The target was a DUF3857 domain-containing protein from Algibacter, possibly just one domain of it. The site spanned a short helical stretch, neighbouring strands and nearby loops, and the binder was a 126-residue nanobody, numbered sequentially here.

Target sequence: MKLTSLLLTLCFSLTVFAQDYHFGKVSKEELQEKFNPLDSSASATYLYKYRKSFYEYVEPSGFRLVTEVHERIKIYNQEGFDYATKTNRLSTSGGSDEEIRNLKAYTYHLVNGKVEETKLSKDGIFKTELSKYTNEYKFTMPDIKPGCIVEYKYRVNSPIYI

Starting nanobody: QVQLQESGGGLVMTGGSLRLSCAVSGRTYNVIHIAWFRQAPGKEREFVSGMNWPFGKTYSADSVKDRFTISRDKTKNTVYLQMNSLKPEDTAVYYCAASFSAGTKYRYDPSFYYYWGQGTQVTVSS

Co-folded model of the target and the binder:
């Protein structure tokens, strides 16, 4: 009986440590953190980093590969500001291009004890042709400050070739 | 990660012209805004003219927009401020500043910029 109680407590504790990171649900506690407790010299920390790929059928073109990305990053100081820029290289091939869709991105601050947010808009999105076969899709988060959190999600749609 | 160095300041007569330069070095790929600010003795630092660096779009304070022009040379990572029809009230230390932040809401605010040069003096005499 005592051993079974201990095992149930351990199992319950393990399930409690599995956290869901809902997009946009940034807490005061995440914003109040002054340093990474696992690495106090870190200029930035990924609070959440998610990537999942799957196939999707789309009429009339058929199957495509979809990659979903969701990242939440704490930026502690000015040396971490490079983490507020995300660059994707997208392939192009004879009218069948990789593309980014459904980009949502916010910068969060703690202002007078309240969570404030700033939405990414078109003035932070830069699309550049790098070559005949490669486009660059770059976005830079707005209103970056020491202690802010940046969070973004998007999909990459990749055509399937023979 | 970004260093800014101003040059081109000096003494000029009322109605004269100067061209300021701001050399930008380091991690320039992440720069979104470069702007000129100025600070006269006893006054707060004020916005003069700026640029969305990747797009090349410019924006200026109303007080100078007819006299000052901001431009760039991307091959040299250099931003210029052409100042024409100078007045004694233009006398100040001029600073170049850079921001990695996107957006247009706060670009006139010095706190939006985390990388600053040391400044160059402009003096306009009567």
């Amino acid at each position: 009986m005592k051993l079974t109680s201990l095992l149930l407590t351990l199992c319950f504790s393990l399930t409690v440590f599995a956290q869901d990171y809902h997009f946009g649900k940034v807490s005061k506690e995440e914003l109040q953190e002054k340093f990474n407790p696992l690495d106090s010299s870190a200029s930035a920390t990924y609070l959440y980093k998610y990537r999942k790929s799957f196939y999707e059928y789309v009429e009339p073109s058929g199957f495509r590969l979809v990659t979903e990305v969701h990242e939440r990053i704490k930026i502690y100081n000015q040396e971490g500001f490079d983490y507020a820029t995300k660059t994707n290289r997208l392939s192009t091939s004879g009218g069948s291009d990789e593309e980014i869709r459904n980009l949502k991105a916010y910068t969060y601050h703690l202002v007078n004890g309240k969570v404030e947010e700033t939405k990414l808009s078109k003035d932070g999105i830069f699309k550049t042709e790098l070559s005949k076969y490669t486009n660059e899709y770059k976005f830079t988060m707005p209103d970056i400050k020491p202690g802010c959190i940046v969070e973004y999600k998007y999909r990459v749609n990749s055509p399937i070739y023979i | 990660q970004v260093q800014l160095q101003e040059s081109g300041g000096g003494l000029v007569m009322t109605g004269g012209s100067l061209r300021l330069s701001c050399a930008v070095s380091g991690r320039t790929y992440n720069v979104i805004h470069i702007a000129w600010f100025r600070q006269a003795p006893g006054k707060e630092r004020e916005f003069v003219s700026g640029m969305n660096w990747p797009f090349g779009k410019t924006y200026s304070a109303d007080s100078v927009k007819d006299r000052f022009t901001i431009s760039r040379d991307k091959t040299k990572n250099t931003v210029y401020l052409q100042m024409n029809s100078l007045k004694p009230e233009d006398t100040a230390v001029y600073y170049c500043a850079a921001s990695f932040s996107a957006g247009t809401k706060y670009r006139y605010d010095p706190s939006f910029y985390y990388y600053w040069g040391q400044g160059t003096q402009v003096t306009v005499s009567s």

All structures and binding effects below were computed, and none was checked by experiment. Each mutant was built on and compared with the parent, meaning the best design up to that point.

## Mutant 1: Y106K+Y114A

In CDR3, Y106 lay against target D143, while Y114 touched target F81, K145 and P146 and hydrogen-bonded through its backbone to Q78. Predicted affinity came out far behind the parent's. No reliable binding mode emerged. Losing the broad Y114 ring was a plausible cause, though the replacements were not separated.

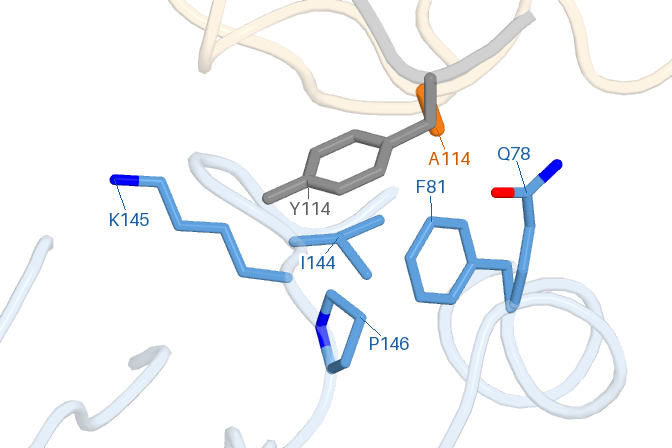
Y114A near target Q78, F81, K145 and P146, with the old side chain gray, the new one orange and target residues blue. Here and below, any dashes link polar atoms that lie close in one sampled model; the text follows the consensus of the predictions, so the two can differ.

## Mutant 2: T104I+Y115T

In CDR3, T104 grazed target D123 and Y115 rested on target Q78. The modelled grip loosened sharply. The binder could not be placed with confidence, so contacts offered no explanation.

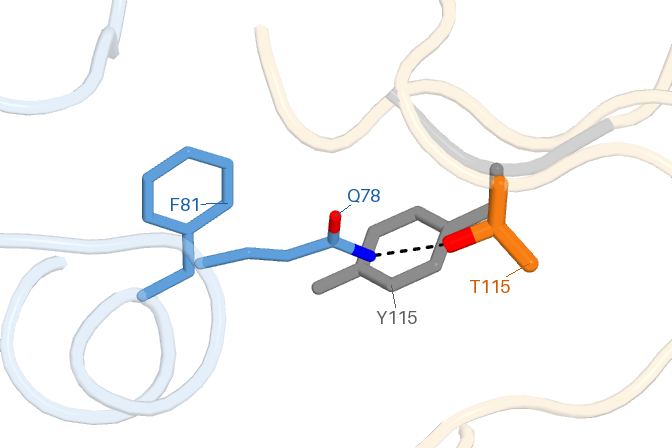
Y115T beside target Q78 and F81.

## Mutant 3: F55Y+Y115L

F55 in CDR2 touched target D123 and F126, and Y115 touched target Q78. My guess from the prediction was that this pair weakened binding greatly. The pose was uncertain. Both this mutant and the previous one removed Y115, hinting that its ring mattered without proving it.

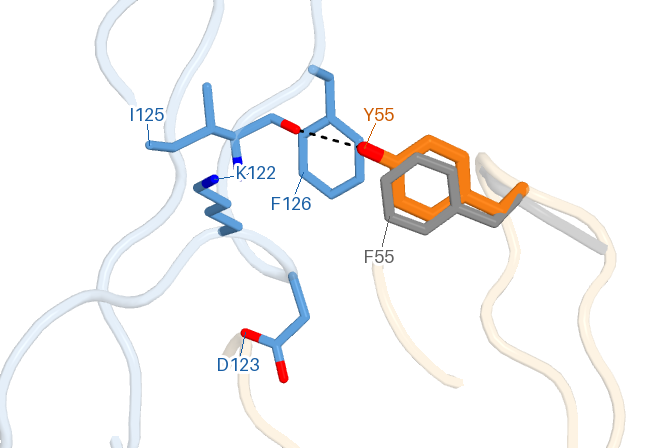
F55Y with target K122, D123, I125 and F126.

## Mutant 4: R27Y+Y29T+P54I

In CDR1, R27 formed a salt bridge with target D82, and Y29 hydrogen-bonded to target T87, E136 and, through its backbone, K138. P54 in CDR2 touched target F126. Seemingly, computed affinity was far lower than the parent's. No dependable complex formed, perhaps because tyrosine lacks arginine's charge and threonine lacks tyrosine's reach.

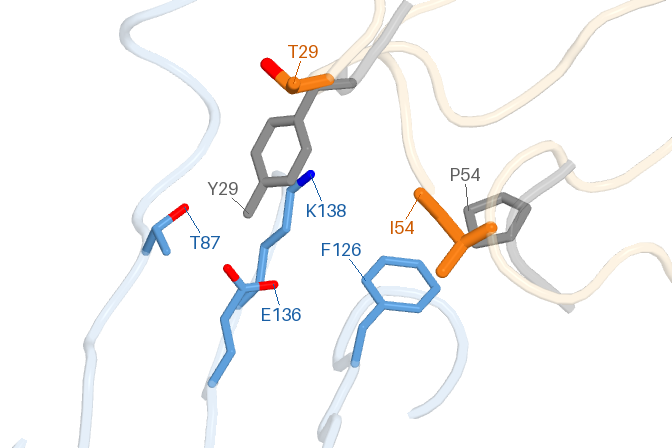
Y29T and P54I with target T87, F126, E136 and K138.

## Mutant 5: F55A

The F55 ring sat against target D123 and F126. The predicted outcome of replacing it was a more stable complex, and this mutant became the parent. A55 only brushed F126, but binder N52 gained a hydrogen bond to the D123 backbone, and R27 and Y29 settled closer against target D82 and E136. The rigid ring may have hindered the seating of the loops.

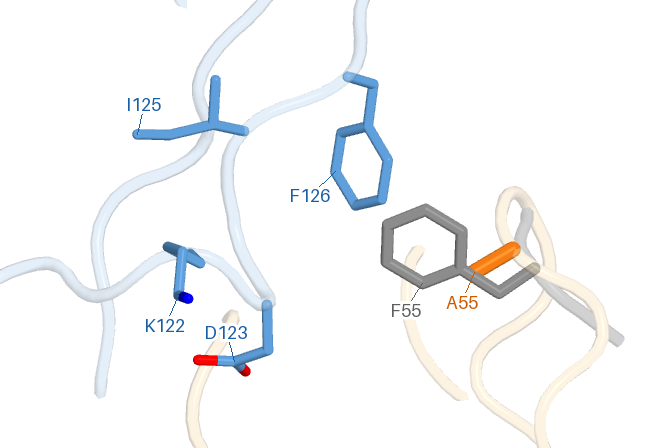
F55A near target K122, D123, I125 and F126.

## Mutant 6: N30H+A102L+G103S

N30 in CDR1 hydrogen-bonded to target D82. In CDR3, A102 touched target T140 and P142 and paired backbone to backbone with M141 and D143, while the G103 backbone bonded to target D123. The combination was predicted to be strongly affinity-reducing. No trustworthy pose resulted, possibly because such close backbone contact left little room for larger side chains.

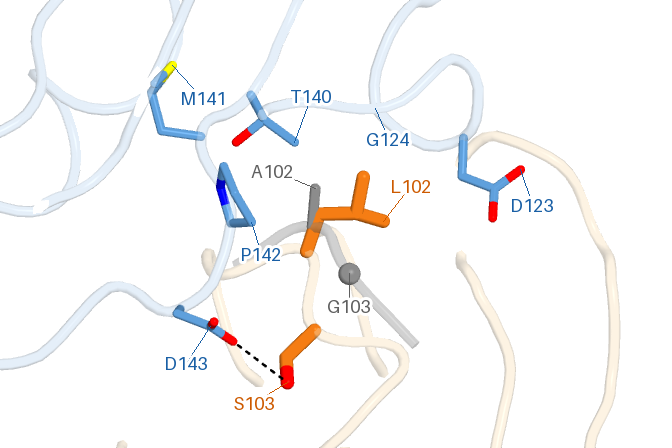
A102L and G103S with target D123 and T140 through D143.

## Mutant 7: Y114D

Y114 covered target Q78, F81, K145 and P146. This mutant's computed affinity fell far behind the parent's. D114 kept the backbone bond to Q78 and touched F81, but lost the other packing, and a new bond from the binder's S111 backbone to K145 did not compensate. A short, charged side chain was probably poor cover for this largely nonpolar patch.

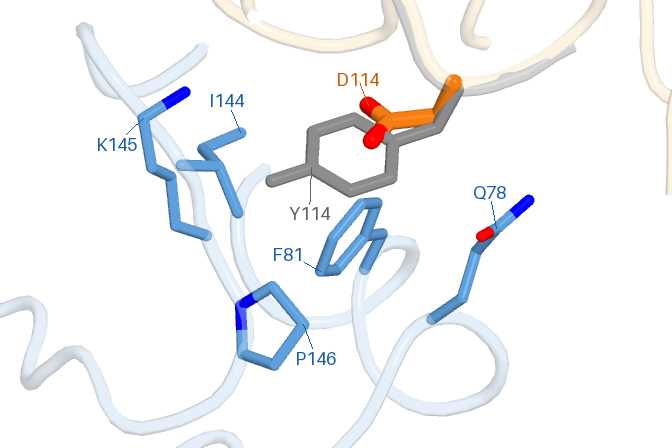
Y114D among target Q78, F81, K145 and P146.

## Mutant 8: R27N+Y29E+Y114V

R27 paired with target D82, Y29 engaged target T87, E136 and K138, and Y114 covered the patch around target F81. The predicted grip loosened drastically. The model found no convincing placement. Besides the loss of several contacts at once, E29 might have been repelled by E136.

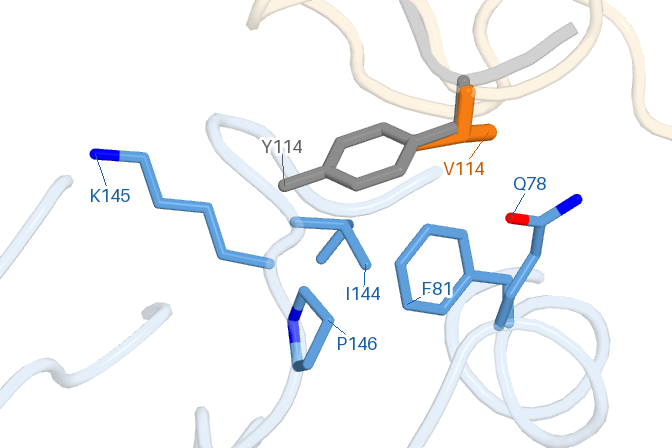
Y114V facing target Q78, F81, K145 and P146.

## Mutant 9: I32Y+Y114I

I32 in CDR1 touched target F126 and T140, and Y114 spanned target Q78 to P146 across the F81 patch. Going by the model, my guess was that binding weakened severely. The pose was unresolved. Tyrosine may have crowded position 32, or isoleucine may have been no substitute for a flat ring.

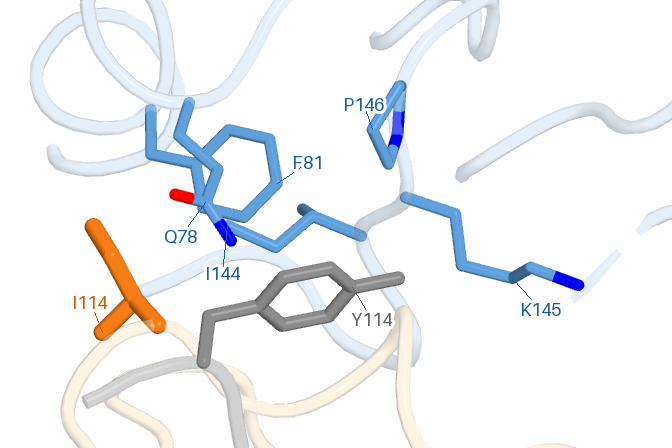
Y114I with target Q78, F81, K145 and P146.

## Mutant 10: P54V

P54 rested on target F126. Affinity seemed lower than the parent's in the prediction. V54 still touched F126, but binder N52 and G103 both lost their hydrogen bonds to target D123. Proline's rigidity probably helped hold the surrounding loops in position.

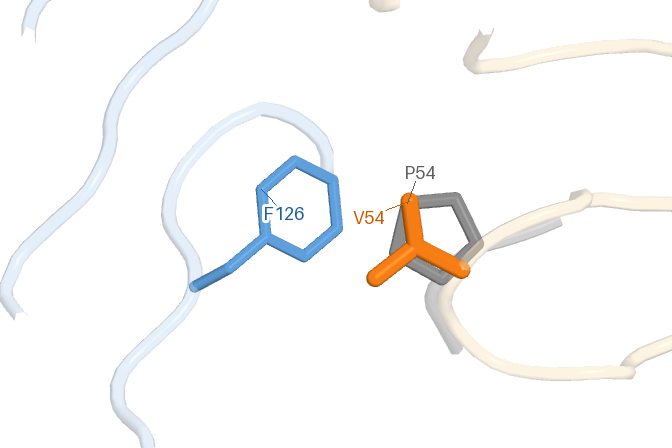
P54V next to target F126.

## Mutant 11: Y29R+T104P

Y29 hydrogen-bonded to target T87, E136 and K138, while T104 skimmed target D123. The computed outcome was a destabilized complex. R29 kept only the backbone bond to K138, and P104 pressed against D123. Binder N30 gained contacts with target T85 and K138, but N52 lost its D123 bond. The missing tyrosine contacts likely outweighed the gains.

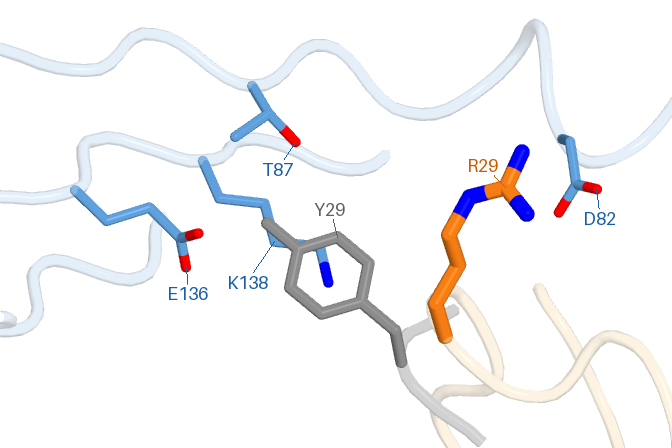
Y29R near target D82, T87, E136 and K138.

## Mutant 12: I32Y+N52Y+A102V

I32 and A102 both touched target T140, and N52 bonded to the target's D123 backbone. In the model, this was a heavily affinity-reducing change. No credible binding mode appeared. Every replacement added bulk, so crowding was a reasonable suspicion.

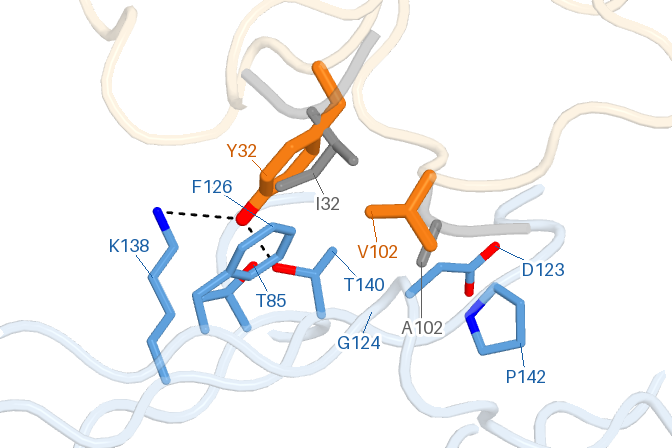
A102V and I32Y with target D123, F126, T140 and P142.

## Mutant 13: N30S+A55Y

N30 hydrogen-bonded to target D82, and A55 lay at the edge of target F126. Predicted affinity came out behind the parent's. S30 kept the D82 bond, and Y55 met F126 and bonded to the target's I125 backbone. However, binder N52 lost its bond to D123, and S101 and A102 lost contacts with target D143. A ring at 55 may again have disturbed the seating.

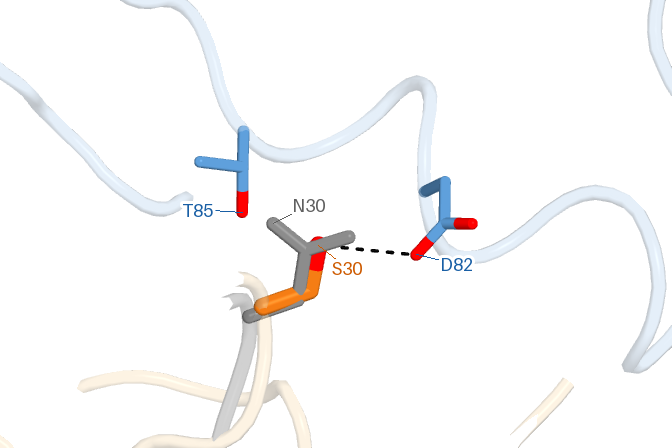
N30S beside target D82 and T85.

## Mutant 14: A55M

A55 made only glancing contact with target F126. The modelled grip neither tightened nor loosened appreciably, and the parent stayed. M55 reached target D123 and F126, as phenylalanine had. Flexible bulk was apparently tolerated here, but the extra contact brought no benefit.

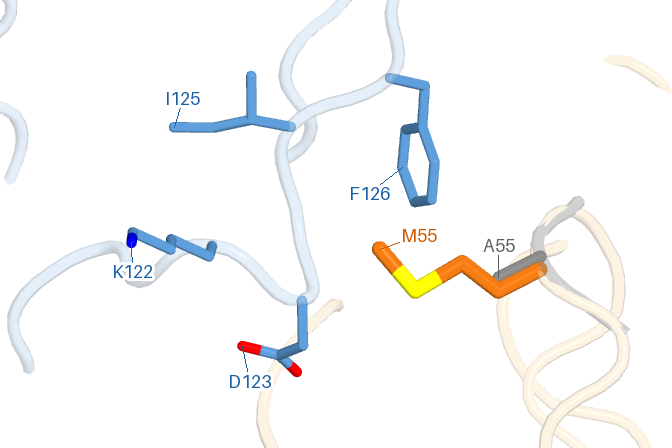
A55M with target K122, D123, I125 and F126.

## Mutant 15: I32V+T104N

I32 touched target F126 and T140, and T104 just reached target D123. My reading of the prediction was that the pair strengthened binding, making this the new parent. V32 kept only T140, N104 hydrogen-bonded to D123, and binder Y115 gained target F81. Binder N52 and G103 lost their D123 bonds, and A102 its D143 bond. The amide plausibly suited the aspartate, but neither replacement could be credited alone.

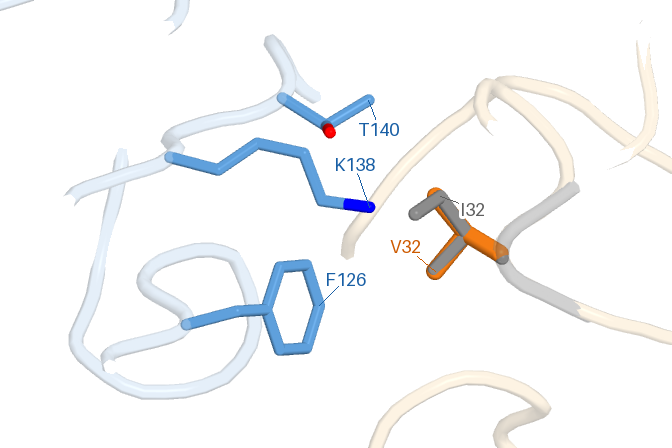
I32V near target F126, K138 and T140.

## Mutant 16: N30Y+F100Y+Y106L

N30 bonded to target D82, while in CDR3 F100 touched target F81 and Y106 touched target D143. Seemingly, predicted affinity was higher, and this mutant took over as parent. Y30 lay across target D82 and T85, and Y100 and L106 kept their predecessors' partners. Binder V32 reached F126, and the N52 and A102 bonds returned, although the N104 bond and the Y115 contact with F81 went. Broader packing at 30 may have helped, but the gain belonged to the trio.

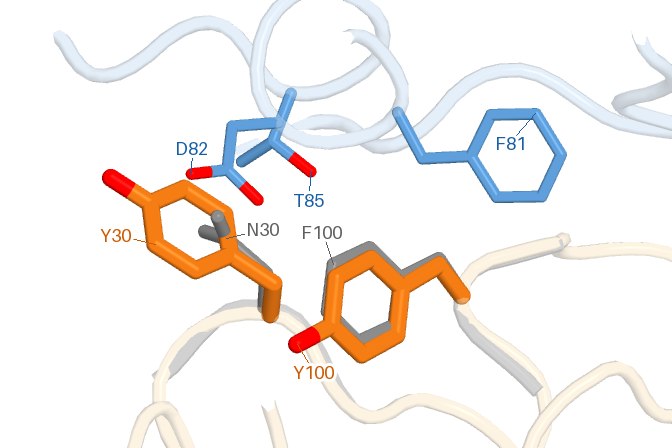
F100Y and N30Y with target F81, D82 and T85.

## Mutant 17: R27T+A55S+S101P

R27 held the salt bridge to target D82, A55 brushed target F126, and S101 in CDR3 touched target D143 and I144, bonding to the latter's backbone. The predicted outcome was a greatly destabilized complex. Its geometry was uncertain. Threonine cannot form the salt bridge and proline cannot donate a hydrogen bond, so either could have contributed.

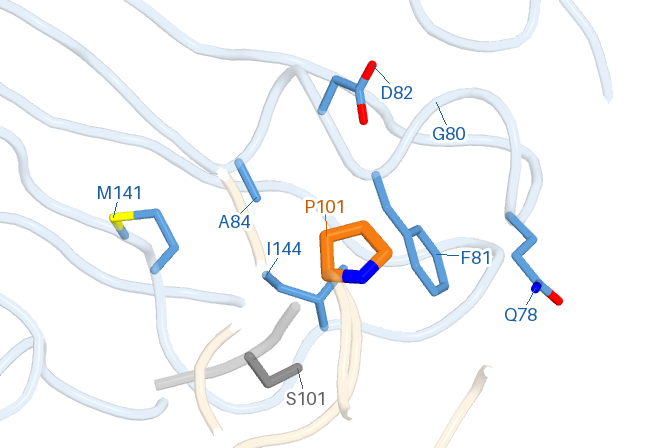
S101P, laid onto the earlier design's pose, near target F81, M141 and I144.

## Mutant 18: Y29R

Y29 still hydrogen-bonded to target T87 and E136 and lay along K138. On its own, this replacement was computed to be strongly affinity-reducing. R29 again retained only the backbone bond to K138. Binder N104 regained its D123 bond, but N52 and A102 lost theirs to D123 and D143. Arginine made no salt bridge with E136, suggesting that tyrosine's shape and hydroxyl mattered more than complementary charge.

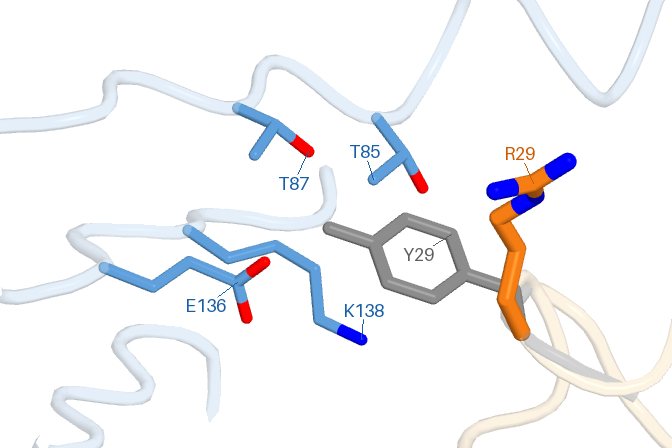
Y29R with target T85, T87, E136 and K138.

## What the target wants

The best design was mutant 16, carrying N30Y+I32V+F55A+F100Y+T104N+Y106L. It had a confidently modelled interface and was predicted to bind far better than the start.

Final nanobody: QVQLQESGGGLVMTGGSLRLSCAVSGRTYYVVHIAWFRQAPGKEREFVSGMNWPAGKTYSADSVKDRFTISRDKTKNTVYLQMNSLKPEDTAVYYCAASYSAGNKLRYDPSFYYYWGQGTQVTVSS

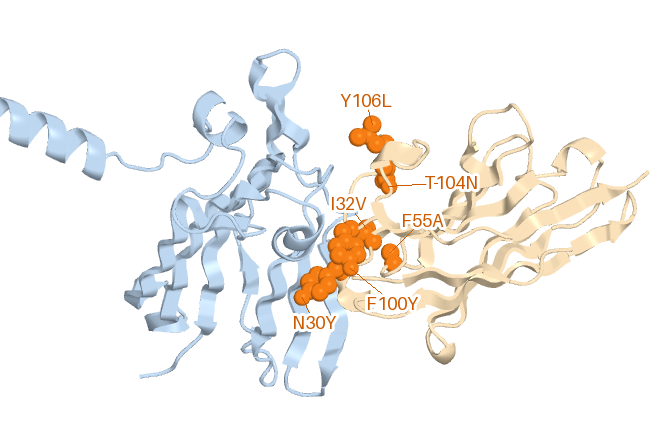
The final complex, with the target pale blue, the binder pale orange and side chains differing from the start as orange spheres.

The predictions most clearly favored tyrosine at binder position 29, facing target T87, E136 and K138, and at 114, covering target Q78, F81 and P146. Proline at 54 beat valine against target F126, and alanine or methionine at 55 was preferable to an aromatic ring.

From combined replacements came weaker support for keeping R27 against target D82, Y115 against Q78, N52 against D123, and small residues at 101 to 103, where CDR3 met the target's M141 to I144 backbone and D123. Y30, V32, Y100, N104 and L106 were favored as groups. The models argued against arginine at 29, aspartate at 114 and, more tentatively, extra bulk at 32, 52, 102 or 103.